# Designing a minibinder against a YbaK domain protein

The site on this target, a YbaK/aminoacyl-tRNA synthetase-associated domain-containing protein from Lactobacillaceae, mixes hydrophobic side chains with exposed backbone and charges of both signs. A binder must cover the nonpolar surface while satisfying the polar groups around it. All structures and binding effects described here come from computation and are not experimental measurements.

Target sequence: MSLENVRSFFKQYQLENRIHVFDESTATVAEAAAVLEVKPEQIAKTLAFSLKERPIVIVTEGTAKISNPKYKAAFKQRAHMVKADELEDLIGHPLGGVCPFALKPAVDVYLDESLKKHDVIYPAAGTANAAVKLTVAELEKYAQPVAWVYVIKE

Starting binder, 90 residues: SVEEMIREIERMRSEADLVRLYRAVDRPLAVAKRRRRRAERSGRARDPRFAGPRRAAEEYETALVRLRRTALRQLAKKIGLPAALRAVNQ

Predicted starting complex, target first:
């Protein structure tokens, strides 16, 4: 189970108590923000793309949208989103639960500069009704990104 | 061990050495991926006689992925992501 993989991931750092499971959906930014009673900008959404060389995820603040020109400048190739029916196989998480933790080994992580507007952010935690509470510093520490990027509109 | 090699890469400061390392890992990784795909197409991926060798091959592939990633991360810290990707893809 993807949630159990995320739990095991954080257990090795004694942070499994940062994971919250809800009776309600947190699958979208709006749903997560409502359930957690935070601003949508504090939701950390994780987007999956296929590079020619490997699958990747990019974590952004919840309201941000990918700029195709900025993405191409950063990655030197066009954006190709991972299809919903390929997410679990390629990334290790189902739709609505994608996060930068407990990923398939081949997946590289990137963090978008949009995350730096807030101290506390809420990524998903492997299922469509779970989230994890982290600071941006903790996100960087545990997600182990290849690099910070700036690939959003605005 | 893989962990020791990762720590060594994280201490490397030479752009040329990091590019060289990335490329040196990338070649055997491509071979490992081709072998895994061939096994999947032939049905060997599910054959119990190959369960042990399959686990060993998967661990090797994962180790190579981690080493390549670490080299790219260190390059990107030093020269920026676009330049790092250009350097390793030439």
């Amino acid at each position: 189970m993807s949630l159990e993989n995320v739990r095991s991931f954080f257990k090795q750092y004694q942070l499994e108590n940062r994971i919250h499971v809800f009776d309600e959906s947190t699958a979208t930014v709006a749903e997560a923000a409502a359930v957690l009673e935070v601003k949508p900008e504090q939701i950390a959404k994780t987007l999956a793309f296929s590079l020619k060389e490997r699958p990747i995820v990019i974590v952004t603040e919840g309201t941000a949208k990918i700029s195709n020109p900025k993405y191409k400048a950063a990655f030197k190739q066009r954006a190709h989103m991972v299809k919903a029916d390929e997410l679990e196989d390629l990334i290790g998480h189902p739709l609505g639960g994608v996060c930068p933790f407990a990923l398939k080994p081949a997946v590289d992580v990137y963090l978008d500069e949009s995350l730096k507007k807030h101290d506390v952010i809420y990524p998903a935690a492997g299922t469509a009704n779970a989230a994890v509470k982290l600071t941006v510093a903790e996100l960087e520490k545990y997600a182990q990104p290849v690099a910070w990027v700036y690939v959003i509109k605005e | 061990s893989v962990e020791e090699m990762i720590r060594e890469i994280e201490r490397m400061r030479s752009e040329a050495d990091l590019v060289r390392l990335y490329r040196a890992v990338d070649r055997p990784l491509a071979v490992a991926k081709r072998r895994r795909r061939r096994a999947e197409r032939s049905g060997r991926a599910r054959d119990p006689r190959f369960a042990g060798p399959r686990r060993a091959a998967e661990e090797y592939e994962t180790a190579l992925v981690r080493l390549r990633r670490t080299a790219l991360r260190q390059l990107a810290k030093k020269i920026g992501l676009p330049a790092a990707l250009r350097a390793v893809n030439q």

The binder initially meets the target through Y22 in helix 2, R68, R69, L72 and R73 in helix 3, and L81, P82, L85 and R86 in helix 4. Each round modifies the best design so far and is compared with it.

## Round 1: V65F

V65F, in binder helix 3, improves predicted binding. Valine only grazes target loop residues P105 and A106, whereas phenylalanine packs against both, probably because its larger nonpolar side chain spans the gap. Elsewhere, binder D26 gains a salt bridge to target R54, and binder L85 reaches target L51. The change is carried forward.

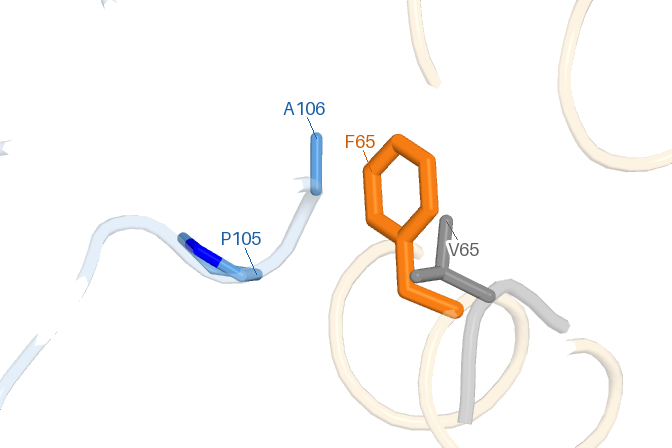
V65F beside target P105 and A106, with the old side chain gray, the new one orange and target residues blue. In every panel, a dashed line is a polar contact in that particular model; the text counts only contacts that most of the models share.

## Round 2: R69V+R73L+R86S

With R69V+R73L+R86S, the binder is far less likely to bind, by the model, and no reliable complex emerges. Binder R69 had hydrogen-bonded to the backbone of target P105 and V107 and formed a salt bridge with D108. Binder R73 had bonded to the backbone of target Q144 and P145. Valine and leucine side chains can do none of this, which plausibly outweighs removing R86 from beside the similarly charged target K76.

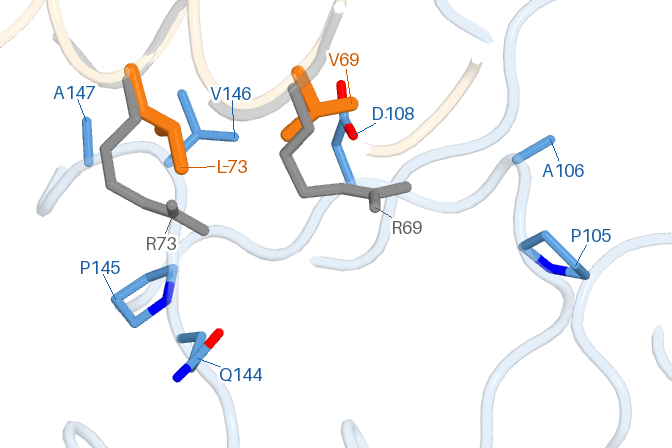
R69V and R73L laid onto the earlier pose, near target P105, D108, Q144 and P145.

## Round 3: F65M

F65M leaves predicted binding essentially unchanged. Methionine also lies against target P105 and A106, suggesting that nonpolar reach matters more than an aromatic ring. The binder's D26 salt bridge and its L85 contact with target L51 disappear without evident cost. F65 stays.

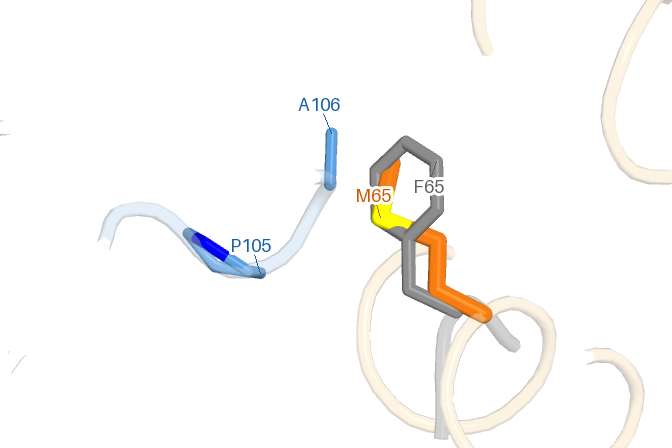
F65M beside target P105 and A106.

## Round 4: A76Q+L85R+R86W

The calculation strongly disfavors A76Q+L85R+R86W and cannot place the variant with confidence. Binder A76 had only brushed target V146, while binder L85 had rested on target L51 and F75. Arginine brings charge to that hydrophobic patch, and tryptophan adds bulk near target K76. Either could be harmful, but the three changes cannot be separated.

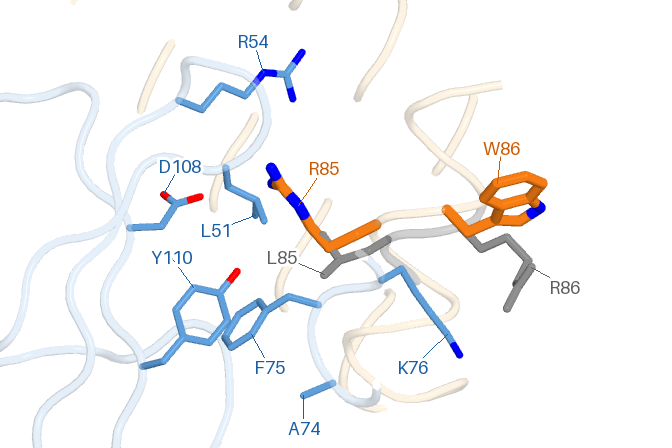
L85R and R86W laid onto the earlier pose, near target L51, F75 and K76.

## Round 5: A51E+L81D+P82A

A51E+L81D+P82A sharply reduces predicted binding. Binder position 51 makes no lasting contact before or after. In helix 4, L81 had packed against target F75, Y110 and A147; aspartate keeps only A147 of these, while touching W148 and hydrogen-bonding to its backbone. Binder position 82 loses target A74 and K76.

The wider interface shifts too. Binder K33 and N89 gain bonds to the target backbone, but F65 leaves target P105, D26 leaves R54, and L85 leaves L51. A charge in place of the hydrophobic L81 is a plausible cause, although it is not tested alone.

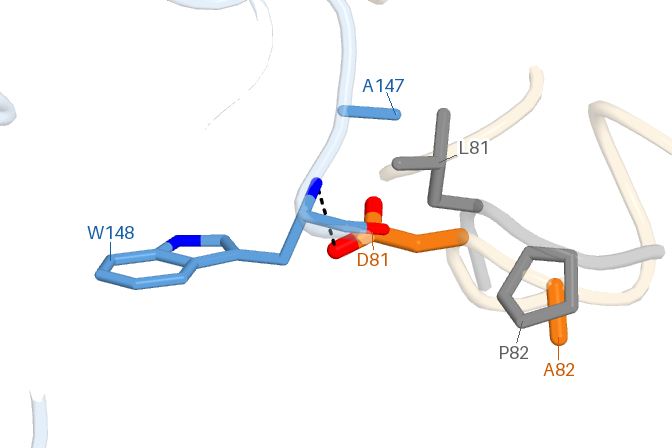
L81D and P82A with target A147 and W148, the old binder laid onto the new pose.

## Round 6: L81Y

L81Y is expected to hurt binding severely, and the model finds no dependable pose. The space that leucine fills among target F75, Y110 and A147 may be too tight for a rigid ring with a polar hydroxyl.

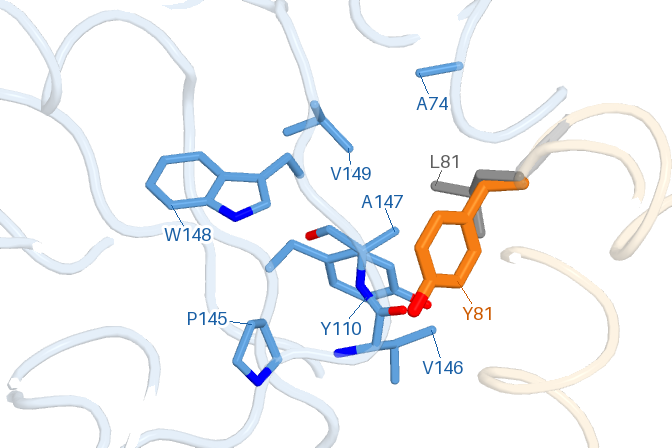
L81Y laid onto the earlier pose, near target Y110, A147 and V149.

## Round 7: L81M

Predicted binding drops steeply with L81M, leaving the binder's position uncertain. Methionine is nonpolar and close to leucine in size, so hydrophobicity alone appears insufficient. Leucine's branched shape may fit target F75, Y110 and A147 better than a flexible, unbranched chain.

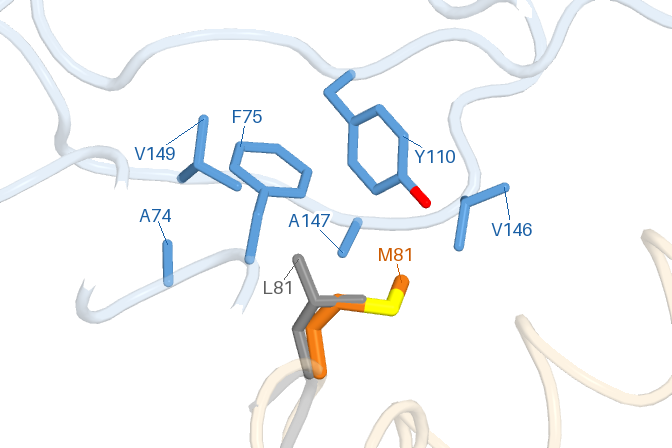
L81M laid onto the earlier pose, near target F75, Y110 and A147.

## Round 8: R73K

R73K makes no appreciable difference to predicted binding. Lysine loses the hydrogen bond to the backbone of target Q144 but keeps the one to P145 and still lies against V146. A long side chain ending in a hydrogen-bond donor seems sufficient here. R73 is retained.

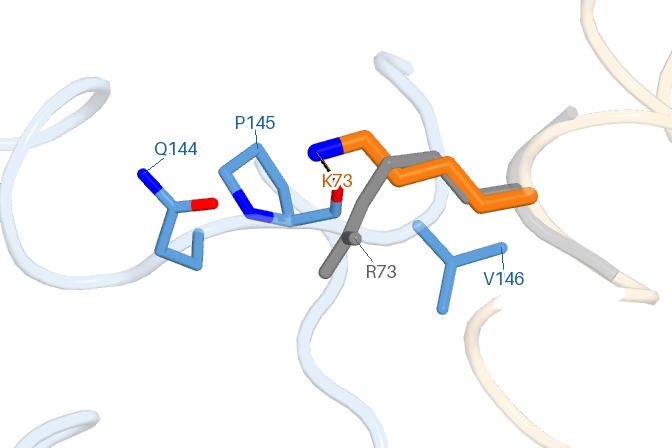
R73K beside target Q144, P145 and V146.

## Round 9: L72F+R73N+L85M

L72F+R73N+L85M is heavily disfavored by the calculation, which yields no trustworthy complex. Binder L72 and R73 had both covered target V146, and binder L85 had contacted target L51 and F75. Phenylalanine may crowd V146, asparagine may fall short of the target backbone, and methionine may fit less snugly. Their individual effects are unresolved.

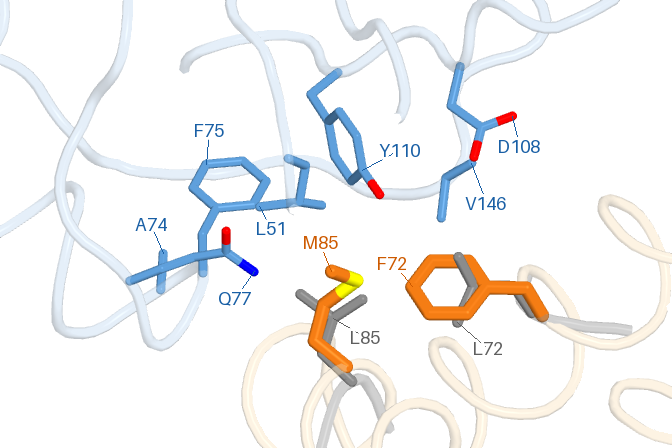
L85M and L72F laid onto the earlier pose, near target L51, F75 and V146.

## Round 10: D26G+L81Q+L85V

D26G+L81Q+L85V makes binding much less likely, by the model, with no convincing pose. Glycine cannot form the salt bridge to target R54 and may loosen binder helix 2, though round 3 loses that bridge without penalty. The likelier problem lies at target F75, where one binder leucine becomes polar and the other becomes shorter.

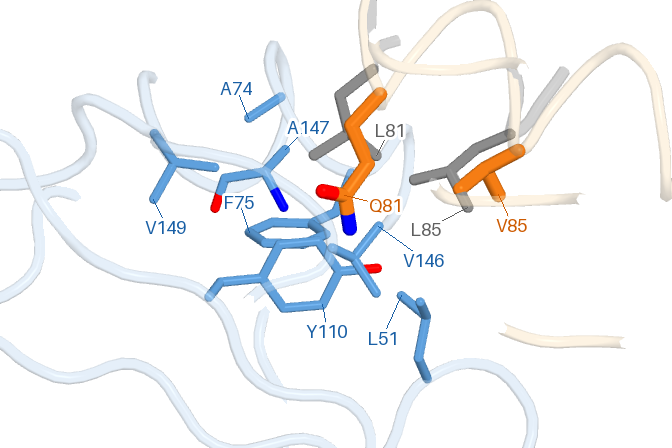
L81Q and L85V laid onto the earlier pose, near target L51, F75 and Y110.

## Round 11: P82A

Predicted binding holds about steady with P82A. Alanine, near the start of binder helix 4, keeps proline's contact with target K76 but loses A74, and binder L85 slips off target L51. This change alone therefore does not account for the decline in round 5. The best design so far keeps P82.

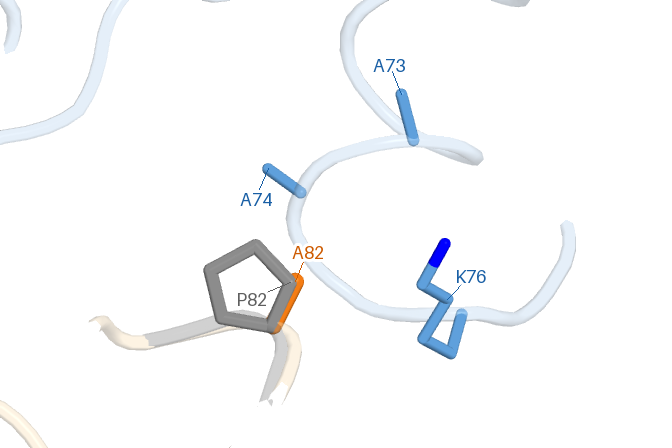
P82A beside target A73, A74 and K76.

## Round 12: Y22F

Y22F, in binder helix 2, is about neutral in the calculation. Removing the hydroxyl eliminates the hydrogen bond to target R54, leaving only a glancing contact, and the salt bridge from binder D26 also goes. These polar links to R54 apparently contribute little. Y22 remains.

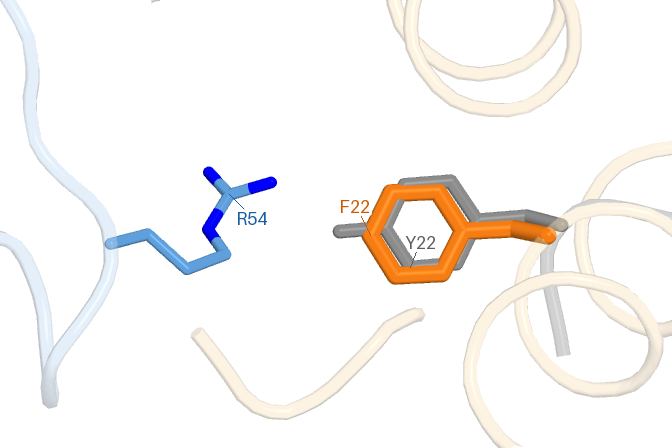
Y22F beside target R54.

## Round 13: L81F

L81F greatly reduces predicted binding, and the binder cannot be reliably positioned. Phenylalanine lacks tyrosine's hydroxyl, so that group alone is unlikely to explain round 6. Together with methionine, the two rings point to a shape requirement at target F75, Y110 and A147.

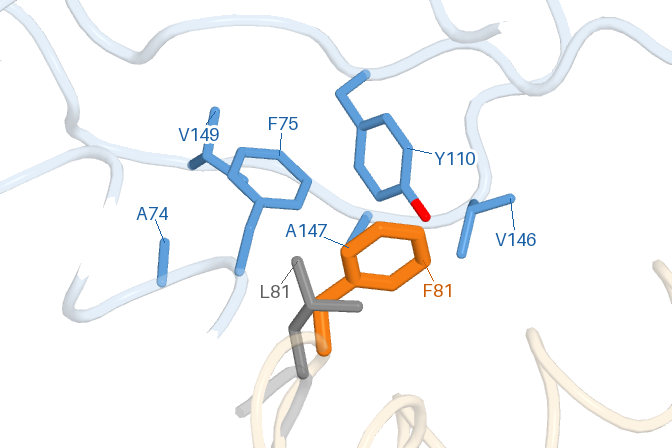
L81F laid onto the earlier pose, near target F75, Y110 and A147.

## Round 14: R23Q+P28L+R86E

The calculation favors R23Q+P28L+R86E, and all three changes are carried forward. Binder R86 had placed a positive charge near target K76; glutamate instead packs against that lysine and forms a salt bridge with it. Turning repulsion into attraction is the most direct explanation, but R86E is not tested alone. Binder positions 23 and 28 have no persistent target contact before or after, yet could act indirectly, for example if replacing proline steadies helix 2.

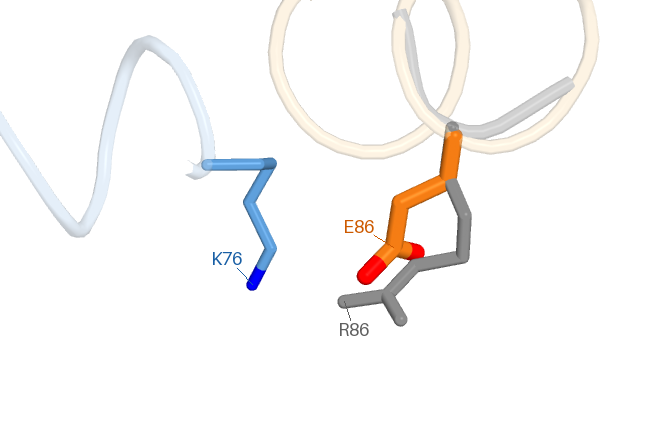
R86E beside target K76.

## Round 15: L81M

L81M, applied to the updated design, is again expected to hurt binding badly, and no credible pose is found. The changes from round 14 do not appear to compensate for disturbing leucine's fit against target F75, Y110 and A147.

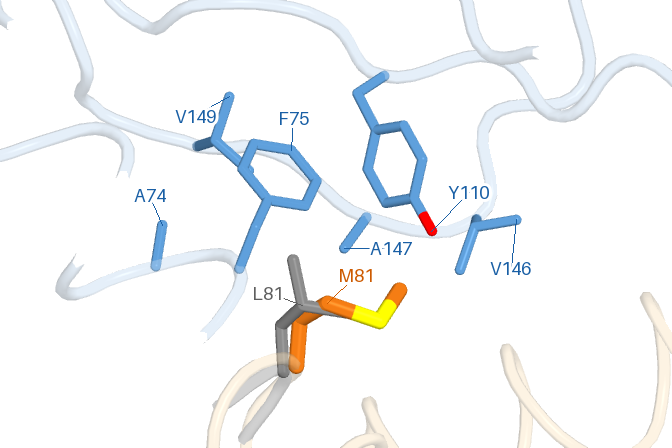
L81M laid onto the preceding design's pose, near target F75, Y110 and A147.

## Final design

The best design overall comes from round 14 and carries R23Q+P28L+V65F+R86E. Its predicted binding is greatly improved over the start, and its interface is modelled with confidence. Additional contacts place binder T62 against target P105 and binder N89 against target K52.

Final sequence: SVEEMIREIERMRSEADLVRLYQAVDRLLAVAKRRRRRAERSGRARDPRFAGPRRAAEEYETALFRLRRTALRQLAKKIGLPAALEAVNQ

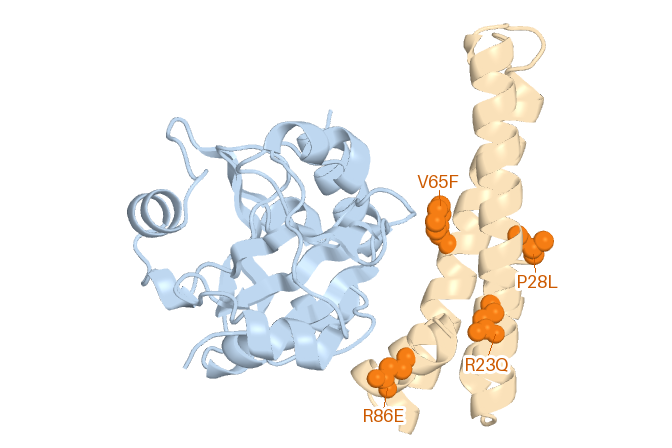
The final complex, with the target pale blue, the binder pale orange and side chains that differ from the start as orange spheres.

## What the target wants from a binder

The predictions most clearly favor leucine at binder position 81, against target F75, Y110 and A147. Aromatic residues and methionine are strongly disfavored there, as are the combinations containing aspartate or glutamine. Position 65 benefits from a large nonpolar side chain, phenylalanine or methionine, over target P105 and A106.

The calculations also support keeping binder R69 for the target loop backbone and D108, and arginine or lysine at position 73 for the backbone of target P145. Binder L72 on target V146 and L85 on target F75 are sensible to preserve, although the evidence for these two and R69 comes only from combined changes.

At binder position 86, the model appears to prefer glutamate opposite target K76, while the Y22 hydroxyl and the P82 ring are each dispensable. The main things to avoid are reshaping the leucine contacts around target F75, introducing charge among them, and stripping helix 3 of its long hydrogen-bond donors.